# Nanobody design review: Arabidopsis thaliana glycosyltransferase family protein 64 C3

Target sequence: DPDPCDATNQREFQKLRSDQITVLINGYSEYRIPLLQTIVASYSSSSIVSSILVLWGNPSTPDQLLDQLYQNLTQYSPGSASISLIQQSSSSLNARFLPRSSVDTRAVLICDDDVEIDQRSLEFAFSVWKSNPDRLVGTFVRSHGFDLQGKEWIYTVHPDKYSIVLTKFMMMKQDYLFEYSCKGGVEMEEMRMIVDQMRNCEDILMNFVAADRLRAGPIMVGAERVRDWGDARNEEVEERVRDVGLSSRRVEHRKRRGNCIREFHRVMGKMPLMYSYGKVVNSVGEQGLCRKAGKLVFCDRD

Starting nanobody, numbered sequentially along the chain: QVQLQESGGGLVQPGGSLRLSCAASGFTFSDYWMSWVRQAPGEGREWVSDISGSGGYTYYADSVKGRFTIARDNVKNTLYLLMDSLKSDDTAVYYCARELYYDSYGEGYFDYWGQGTQVTVSS

In silico complex, binder last:
């Protein structure tokens, strides 16, 4: 599209489809194409998925390879979802959040090319989102925190609260694409430049945008099955990644993302991230464990 | 087409200094984070340091922090590692590597590597 931020391309929320979602999934590495094809096939089988846009971020990929990828995506995906392959003009991570005229649903699912959530959990996440359409809803969460020793904001994990949903699986209102990409003036321009400089942190910036607009934290939802090939701690991760001293890289990654939080705070002059507590799960009949007749069983059941 | 060539290694006494260089070609150098990674004999590879495309952000492994400085010259397409206060533990082959992708868990890929340059610290 010529100008994704043209106001005439911004559809009225009430006229967008309410019964389905659009999946926006990044791809970059030719190495991950087989995995990407598997993930697209899985999501396309869900009746709540209207369309899947594969956003190809490597502008150097030969056209012939992209043609083959598109054919494979459509041939081997069993559902009725429409599938598009969009070659982006740059490798900027900000581009994953560009508004697109082909998105005709109220909700979008932002996801990566190396994580998959099962169909029942996808549908449950959508149900939670429909009850909370202004909130970011996702399955992978992290936190900001304040390090008293260093007197600085950090990126971390708390055991009992969170403030950041990761783009591994992030469901949100379509409007946030415009908020991120097209609004906020010079402050947002500077923050998007920080994302480009770090080659990281677009997910954290989206969380800043949502928290600032809504004055509320995100919602974590449980998933029944998760397949995560991007986490080096999992058995599926390629040997050469493990060979590079991964613990040092993990520390560097946490520091780099903490630096993003500090830079976004500096540019905005405030910390809009807010904590949320608790995980929403798809379970009604299970309410803790009670001891009955010497056995541990779910309370409120026979 | 992407080429990375290290130089500047050698034999040095403990407490000495060396400057490693990595000449890059075949890509837009300033677009990529670059790393130094080292491998001691019989050991796995150890990430040492990285630097952003513009040079504005740098990070170091704890084992070298305060002694090593990473820098880049985007006009000359060259990455540097200035090593001071060298110890016998710093003996390794040092590689220049280009970061391909950086995911949310910090397990980035290095898609291109140089051939390495030997640094030996011995008394």
């Amino acid at each position: 599209d010529p100008d994704p931020c043209d106001a005439t391309n911004q559809r009225e929320f009430q006229k967008l489809r309410s019964d389905q979602i659009t999946v926006l999934i990044n791809g970059y590495s030719e190495y991950r194409i087989p995995l990407l094809q598997t993930i697209v096939a899985s999501y396309s089988s869900s009746s709540i998925v209207s369309s899947i846009l594969v956003l190809w971020g490597n502008p150097s990929t030969p056209d012939q390879l992209l043609d083959q990828l598109y054919q494979n995506l459509t041939q081997y995906s069993p559902g009725s979802a429409s599938i598009s392959l969009i070659q982006q003009s740059s490798s900027s991570l900000n581009a994953r959040f560009l508004p697109r005229s082909s998105v005709d649903t109220r909700a979008v699912l932002i996801c990566d090319d190396d994580v998959e959530i099962d169909q029942r959990s996808l549908e449950f996440a959508f149900s939670v989102w429909k009850s909370n359409p202004d909130r970011l809803v996702g399955t992978f969460v992290r936190s900001h925190g304040f390090d008293l020793q260093g007197k600085e904001w950090i990126y971390t994990v708390h055991p009992d609260k969170y403030s950041i949903v990761l783009t591994k699986f992030m469901m949100m209102k379509q409007d946030y694409l415009f908020e991120y990409s097209c609004k906020g003036g010079v402050e947002m321009e500077e923050m998007r430049m920080i994302v480009d400089q770090m080659r990281n942190c677009e997910d954290i910036l989206m969380n800043f945008v949502a928290a600032d607009r809504l004055r509320a934290g995100p919602i974590m939802v449980g998933a029944e099955r998760v397949r995560d090939w991007g986490d080096a701690r999992n058995e599926e991760v390629e040997e050469r990644v493990r060979d590079v001293g991964l613990s040092s890289r993990r520390v560097e990654h946490r520091k780099r993302r903490g630096n993003c939080i500090r830079e976004f705070h500096r540019v905005m002059g405030k910390m809009p991230l807010m904590y949320s507590y608790g995980k929403v799960v798809n379970s009604v009949g299970e309410q803790g464990l009670c001891r009955k007749a010497g056995k541990l069983v779910f309370c409120d059941r026979d | 087409q992407v080429q990375l060539q290290e130089s500047g290694g050698g034999l040095v006494q403990p407490g000495g200094s060396l400057r490693l260089s990595c000449a890059a070609s075949g890509f837009t150098f300033s677009d990529y984070w670059m790393s130094w990674v080292r491998q001691a004999p019989g050991e796995g590879r150890e990430w040492v340091s990285d630097i952003s495309g513009s040079g504005g952000y740098t990070y170091y492994a704890d084992s070298v922090k305060g002694r090593f400085t990473i820098a880049r010259d985007n006009v000359k397409n060259t990455l540097y590692l200035l090593m001071d206060s060298l110890k016998s533990d710093d003996t390794a082959v040092y590689y220049c590597a280009r970061e391909l992708y950086y995911d949310s868990y910090g397990e980035g890929y290095f898609d291109y590597w140089g051939q390495g340059t030997q640094v030996t610290v011995s008394s």

All structures and changes in binding described here are computational predictions, and none has been confirmed by measurement.

## Tyr105→Ser/Tyr112→Ser

For the Tyr105→Ser/Tyr112→Ser mutant, predicted binding is about level with the starting design. In the binder's CDR3, Tyr105 lies against target Arg142, Lys168 and Asp231. Serine gives up Arg142 but hydrogen-bonds to Lys168 and Asp231, which may offset the missing ring. Binder position 112 has no lasting contact with the target as either residue. The starting design remains the current lead.

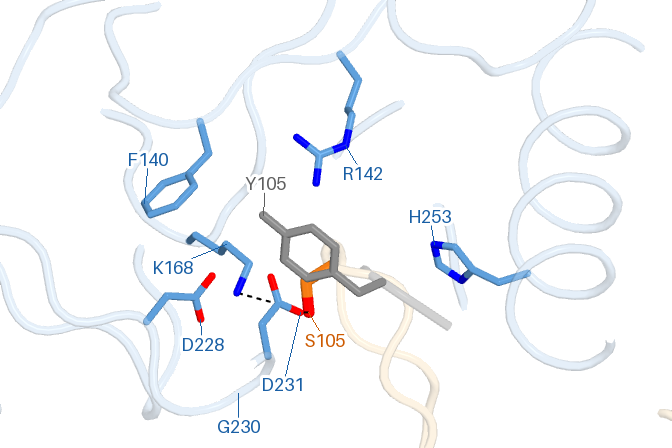
Tyr105→Ser near target Arg142, Lys168 and Asp231, with the old side chain gray, the new one orange and target residues blue. Dashes in these pictures mark polar contacts in a single prediction; a bond that most other predictions lack is treated as absent in the text.

## Tyr101→Glu/Tyr105→Ser

The computed consequence of Tyr101→Glu/Tyr105→Ser is a loss of binding. Binder Tyr101, also in CDR3, rests on target Arg32, whereas glutamate meets target Tyr28. Binder Ser105 trades the tyrosine's contacts for a hydrogen bond to the backbone of target Gly230. Removing both rings may cost more than these contacts return. Neither replacement is kept.

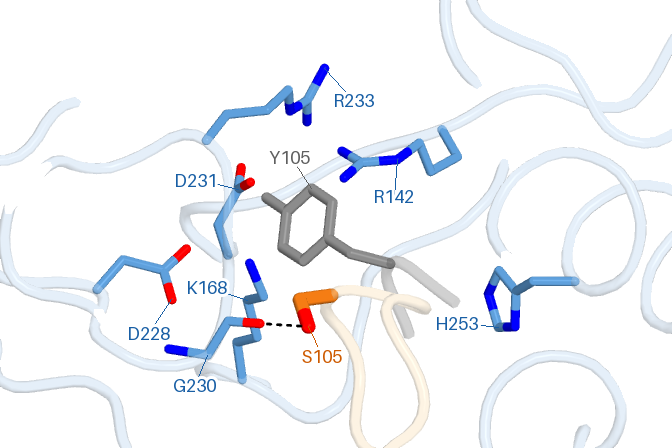
Tyr105→Ser near target Lys168, Gly230 and Asp231.

## Tyr105→Ser

Under Tyr105→Ser alone, predicted binding is roughly preserved. The serine only grazes target Lys168, Gly230 and Asp231, so the ring appears dispensable. This also points to binder Glu101 as the likely liability in the previous mutant. The current lead is unchanged.

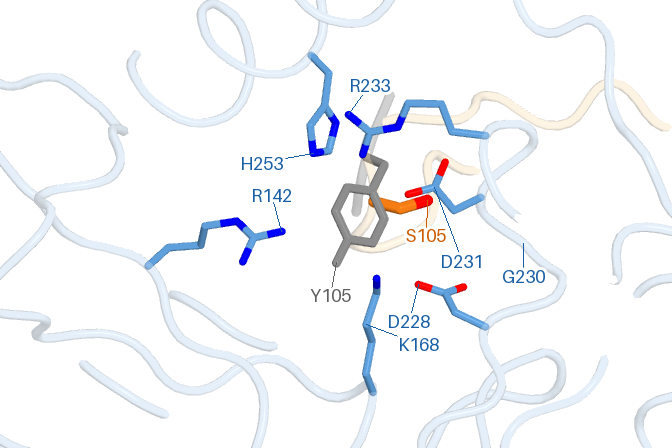
Tyr105→Ser with target Arg142, Lys168, Gly230 and Asp231.

## Tyr105→Arg

With Tyr105→Arg, the binder's modelled hold loosens slightly. Arginine forms a salt bridge with target Asp114 but also comes close to the positive charges of target Arg32 and Lys168. The binder repositions, and its Tyr101 leaves target Arg32. Repulsion in this patch of mixed charge may outweigh the salt bridge, and the replacement is dropped.

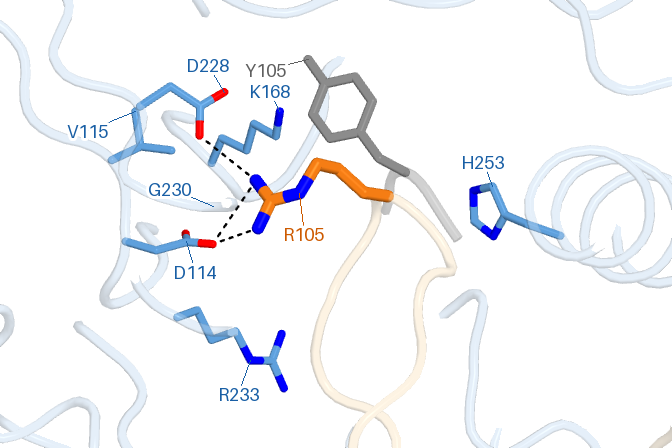
Tyr105→Arg near target Asp114, Lys168 and His253.

## Tyr101→Arg/Tyr105→Ser

The predicted call on Tyr101→Arg/Tyr105→Ser is slightly enhanced binding, and this mutant becomes the current lead. Since Ser105 alone is neutral, Arg101 probably supplies the gain, though its contacts do not explain it: it sits near the like charges of target Arg249 and Arg256. The binder settles differently, bringing its Tyr102 onto target Tyr28 and its Ser105 just within reach of target Asp112, Asp114 and Lys168.

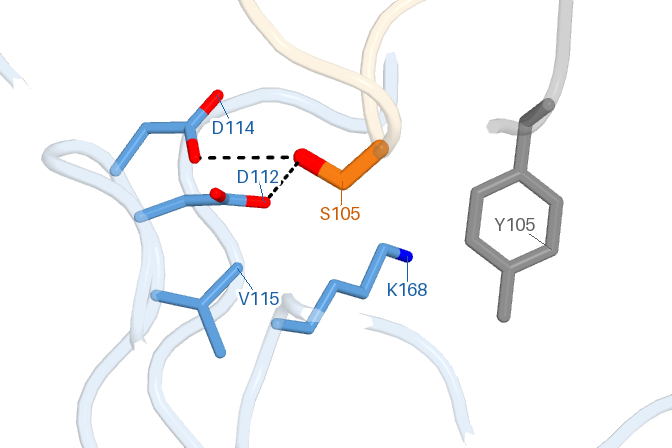
Tyr105→Ser near target Asp112, Asp114 and Lys168, with the old binder overlaid on the new pose.

## Arg101→Tyr/Ser105→Gly

For the Arg101→Tyr/Ser105→Gly mutant, the computed result is a probable loss relative to the current lead. The restored tyrosine contacts target Tyr28, Ser91 and Arg199, while glycine only skims target Arg142, Leu166, Lys168 and His253. These contacts offer no clear cause, although losing the arginine or making the loop more flexible could contribute. The mutant is set aside.

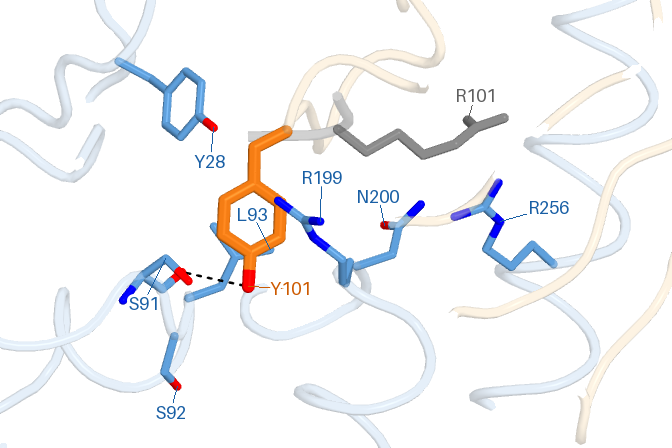
Arg101→Tyr near target Tyr28, Ser91 and Arg199.

## Tyr59→Trp/Arg101→Tyr

Predicted binding under Tyr59→Trp/Arg101→Tyr is severely impaired. In the binder's CDR2, Tyr59 lies along a target helix at Glu252, Lys255 and Arg256 and hydrogen-bonds to Asn259. Tryptophan bonds to target Glu252 instead and reaches Met198. The binder moves, its Tyr101 bonds to target Arg32 and Asp113, and its Trp33 loses a hydrogen bond to the target Met198 backbone.

Restoring Tyr101 alone would recreate the Tyr105→Ser mutant and should cost little, so the bulky indole probably accounts for much of the drop. The current lead stands.

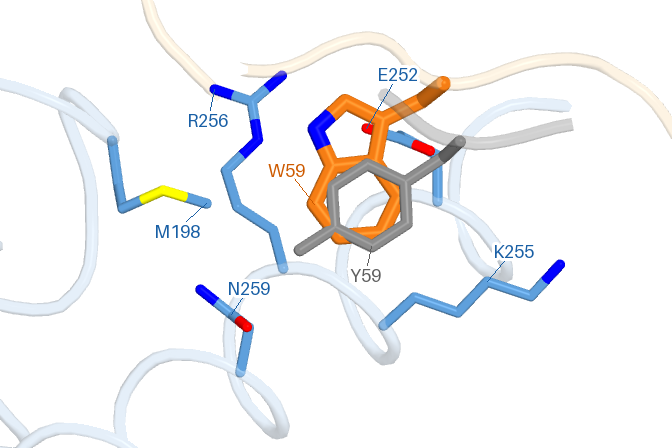
Tyr59→Trp beside target Met198, Glu252, Lys255 and Arg256.

## Tyr59→Phe

With Tyr59→Phe, the binder's predicted hold tightens, and the replacement joins the current lead. Phenylalanine stays against target Lys255 and Arg256, leaves Glu252, and rests on Asn259 without a hydrogen bond. Binder Tyr57 also gains contact with target Asn259. The site seems to prefer a plain ring against the aliphatic stems of these side chains, perhaps because the hydroxyl's bond does not repay the cost of shedding water.

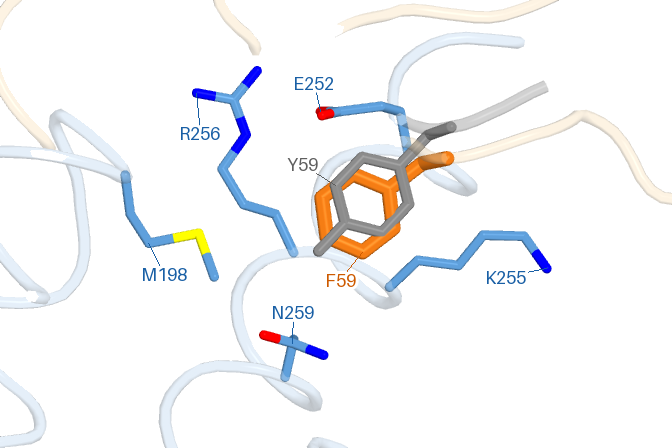
Tyr59→Phe beside target Lys255, Arg256 and Asn259.

## Ser105→Gln/Tyr109→Val

Ser105→Gln/Tyr109→Val makes little difference to predicted complex formation. Both CDR3 positions touch the target only lightly in the current lead. Glutamine hydrogen-bonds to target Asp112 and Asp114, and valine makes a hydrophobic contact with target Val241. However, binder Asp103 loses its salt bridge to target Arg32, and binder Arg101 leaves target Tyr28. Gains and losses may cancel, and neither replacement is carried forward.

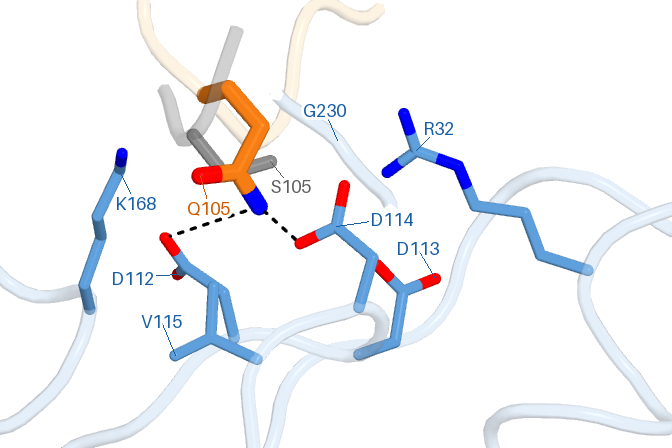
Ser105→Gln near target Arg32, Asp112 and Asp114.

## Gly106→Lys/Tyr109→Trp

Modelled binding under Gly106→Lys/Tyr109→Trp is about the same. Binder Gly106 only brushes target His253, whereas lysine bonds to it through its own backbone and forms a salt bridge with target Asp114, though close to the positive Arg32. Tryptophan spreads over target Ala232, Val237, Val241 and Arg249. The binder reorients and its Asp103 again loses the bridge to target Arg32, possibly offsetting the added contacts. The current lead is retained.

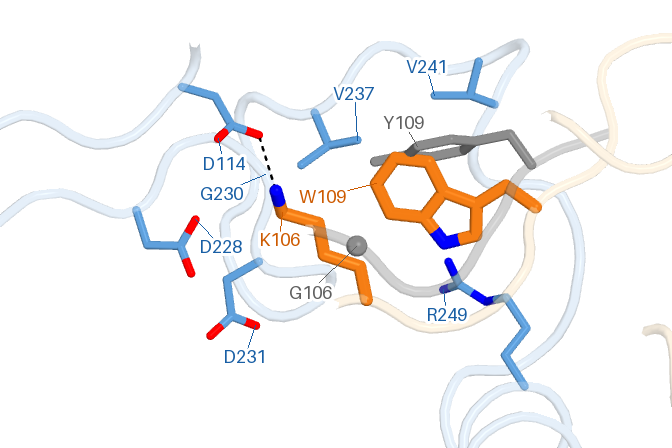
Gly106→Lys/Tyr109→Trp with target Asp114, Gly230, Val237, Val241 and Arg249.

## Phe59→Tyr/Arg101→Tyr/Ser104→Glu

With Phe59→Tyr/Arg101→Tyr/Ser104→Glu, the computed hold loosens greatly. Binder Ser104 hydrogen-bonds to target Thr167. Glutamate keeps that bond but brings a negative charge close to target Asp112, Glu202 and Asp203, and the binder is displaced. Repulsion is a plausible cause, but the mutant also undoes two earlier gains, so the glutamate's share is uncertain. None of these replacements is kept.

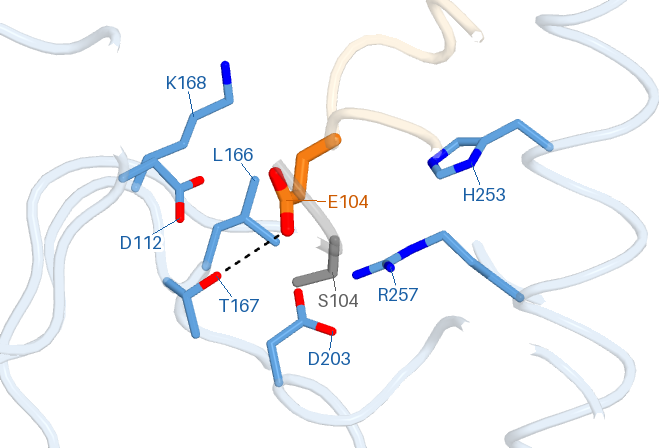
Ser104→Glu near target Asp112, Thr167 and Asp203, with the old binder overlaid on the new pose.

## Phe59→Tyr/Arg101→Tyr/Asp103→Gly

The predicted call on Phe59→Tyr/Arg101→Tyr/Asp103→Gly is reduced binding. Binder Tyr59 returns without its bond to target Asn259. Binder Tyr101 lacks the arginine's contacts with target Tyr28 and Ser91 and scarcely reaches Arg199. Glycine removes the salt bridge to target Arg32, but also a negative charge near target Asp112 and Asp114. The two reversions could explain the loss by themselves, leaving the value of Asp103 unresolved. The current lead stays.

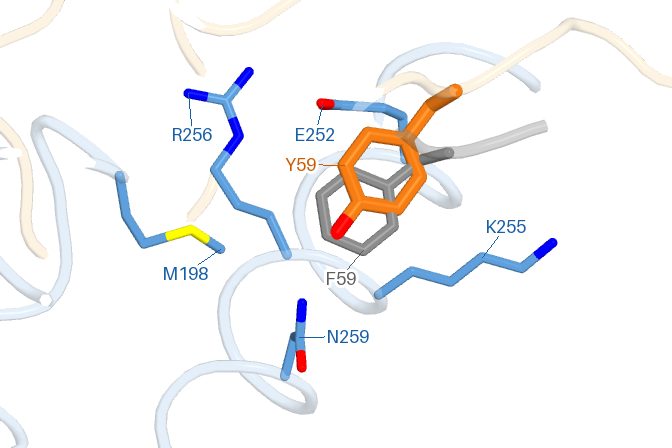
Phe59→Tyr beside target Glu252, Lys255, Arg256 and Asn259.

## Ser105→Asp/Gly106→Lys

For the Ser105→Asp/Gly106→Lys mutant, the predicted result is a gain in binding, and it becomes the current lead. Two loosely engaged binder residues now meet opposite charges. Asp105 lies against target Leu166 and Lys168 and bonds to the latter's backbone, while Lys106 forms salt bridges with target Asp112 and Asp114. In the adjusted pose, binder Arg101 also pairs with target Glu252.

The new lysine may ease the aspartate's closeness to target Asp112 and Asp203. Neither replacement is tested alone, and Lys106 brings no gain alongside Trp109, so the credit belongs to the pair.

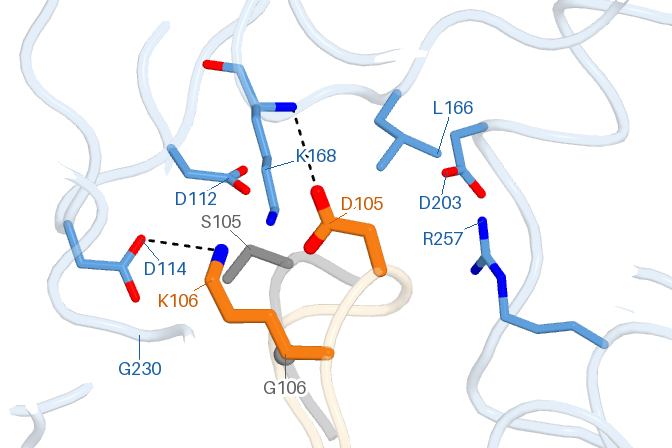
Ser105→Asp/Gly106→Lys near target Asp112, Asp114, Leu166 and Lys168, with the old binder overlaid on the new pose.

## Trp33→Tyr

The computed consequence of Trp33→Tyr is a large loss of binding. In the binder's CDR1, Trp33 lies against target Met198, Arg199 and Arg256 and hydrogen-bonds to the backbone of Gln197 and Met198. Tyrosine keeps only the interactions with Met198, suggesting that a single ring cannot span this site as the indole does. Trp33 is retained.

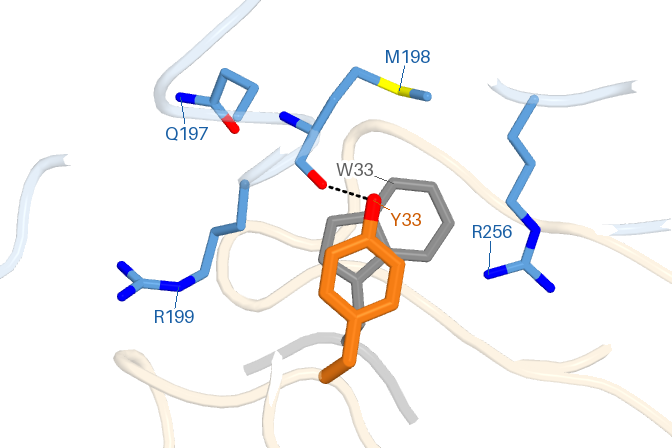
Trp33→Tyr with target Gln197, Met198, Arg199 and Arg256.

## The final design

The best design carries Tyr59→Phe/Tyr101→Arg/Tyr105→Asp/Gly106→Lys. It is predicted to bind far better than the starting nanobody, and its interface is modelled with confidence.

Final sequence: QVQLQESGGGLVQPGGSLRLSCAASGFTFSDYWMSWVRQAPGEGREWVSDISGSGGYTFYADSVKGRFTIARDNVKNTLYLLMDSLKSDDTAVYYCARELRYDSDKEGYFDYWGQGTQVTVSS

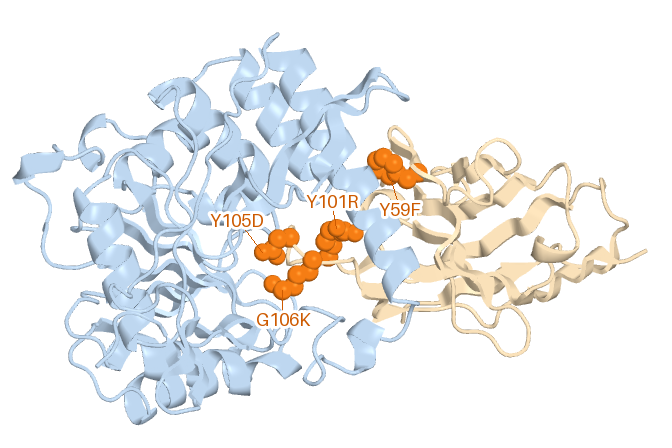
The final complex, with the target pale blue, the binder pale orange and the side chains that differ from the start as orange spheres.

## What this target wants from a binder

The predictions favor particular ring sizes against the target helices bearing Met198 and Arg256. Binder position 33 does much better with tryptophan than tyrosine, and position 59 does best with phenylalanine.

In CDR3, they favor charges arranged to match a mixed surface. Arginine is the best residue tried at binder position 101. Aspartate at 105 and lysine at 106 work as a pair, the first facing target Lys168 and the second target Asp112 and Asp114. Binder position 109 appears tolerant, although valine and tryptophan are tested only in combination. Binder Asp50 and Glu99 bridge to target Arg256 in both the starting and final models, but neither is varied.

The predictions argue against shrinking binder Trp33, enlarging the ring at 59, and placing glutamate at 101 or arginine at 105. Glutamate at 104, near the target's acidic residues, is suspect on weaker evidence, so serine is the safer choice there. Added local contacts may bring no predicted gain when others are lost elsewhere in the interface.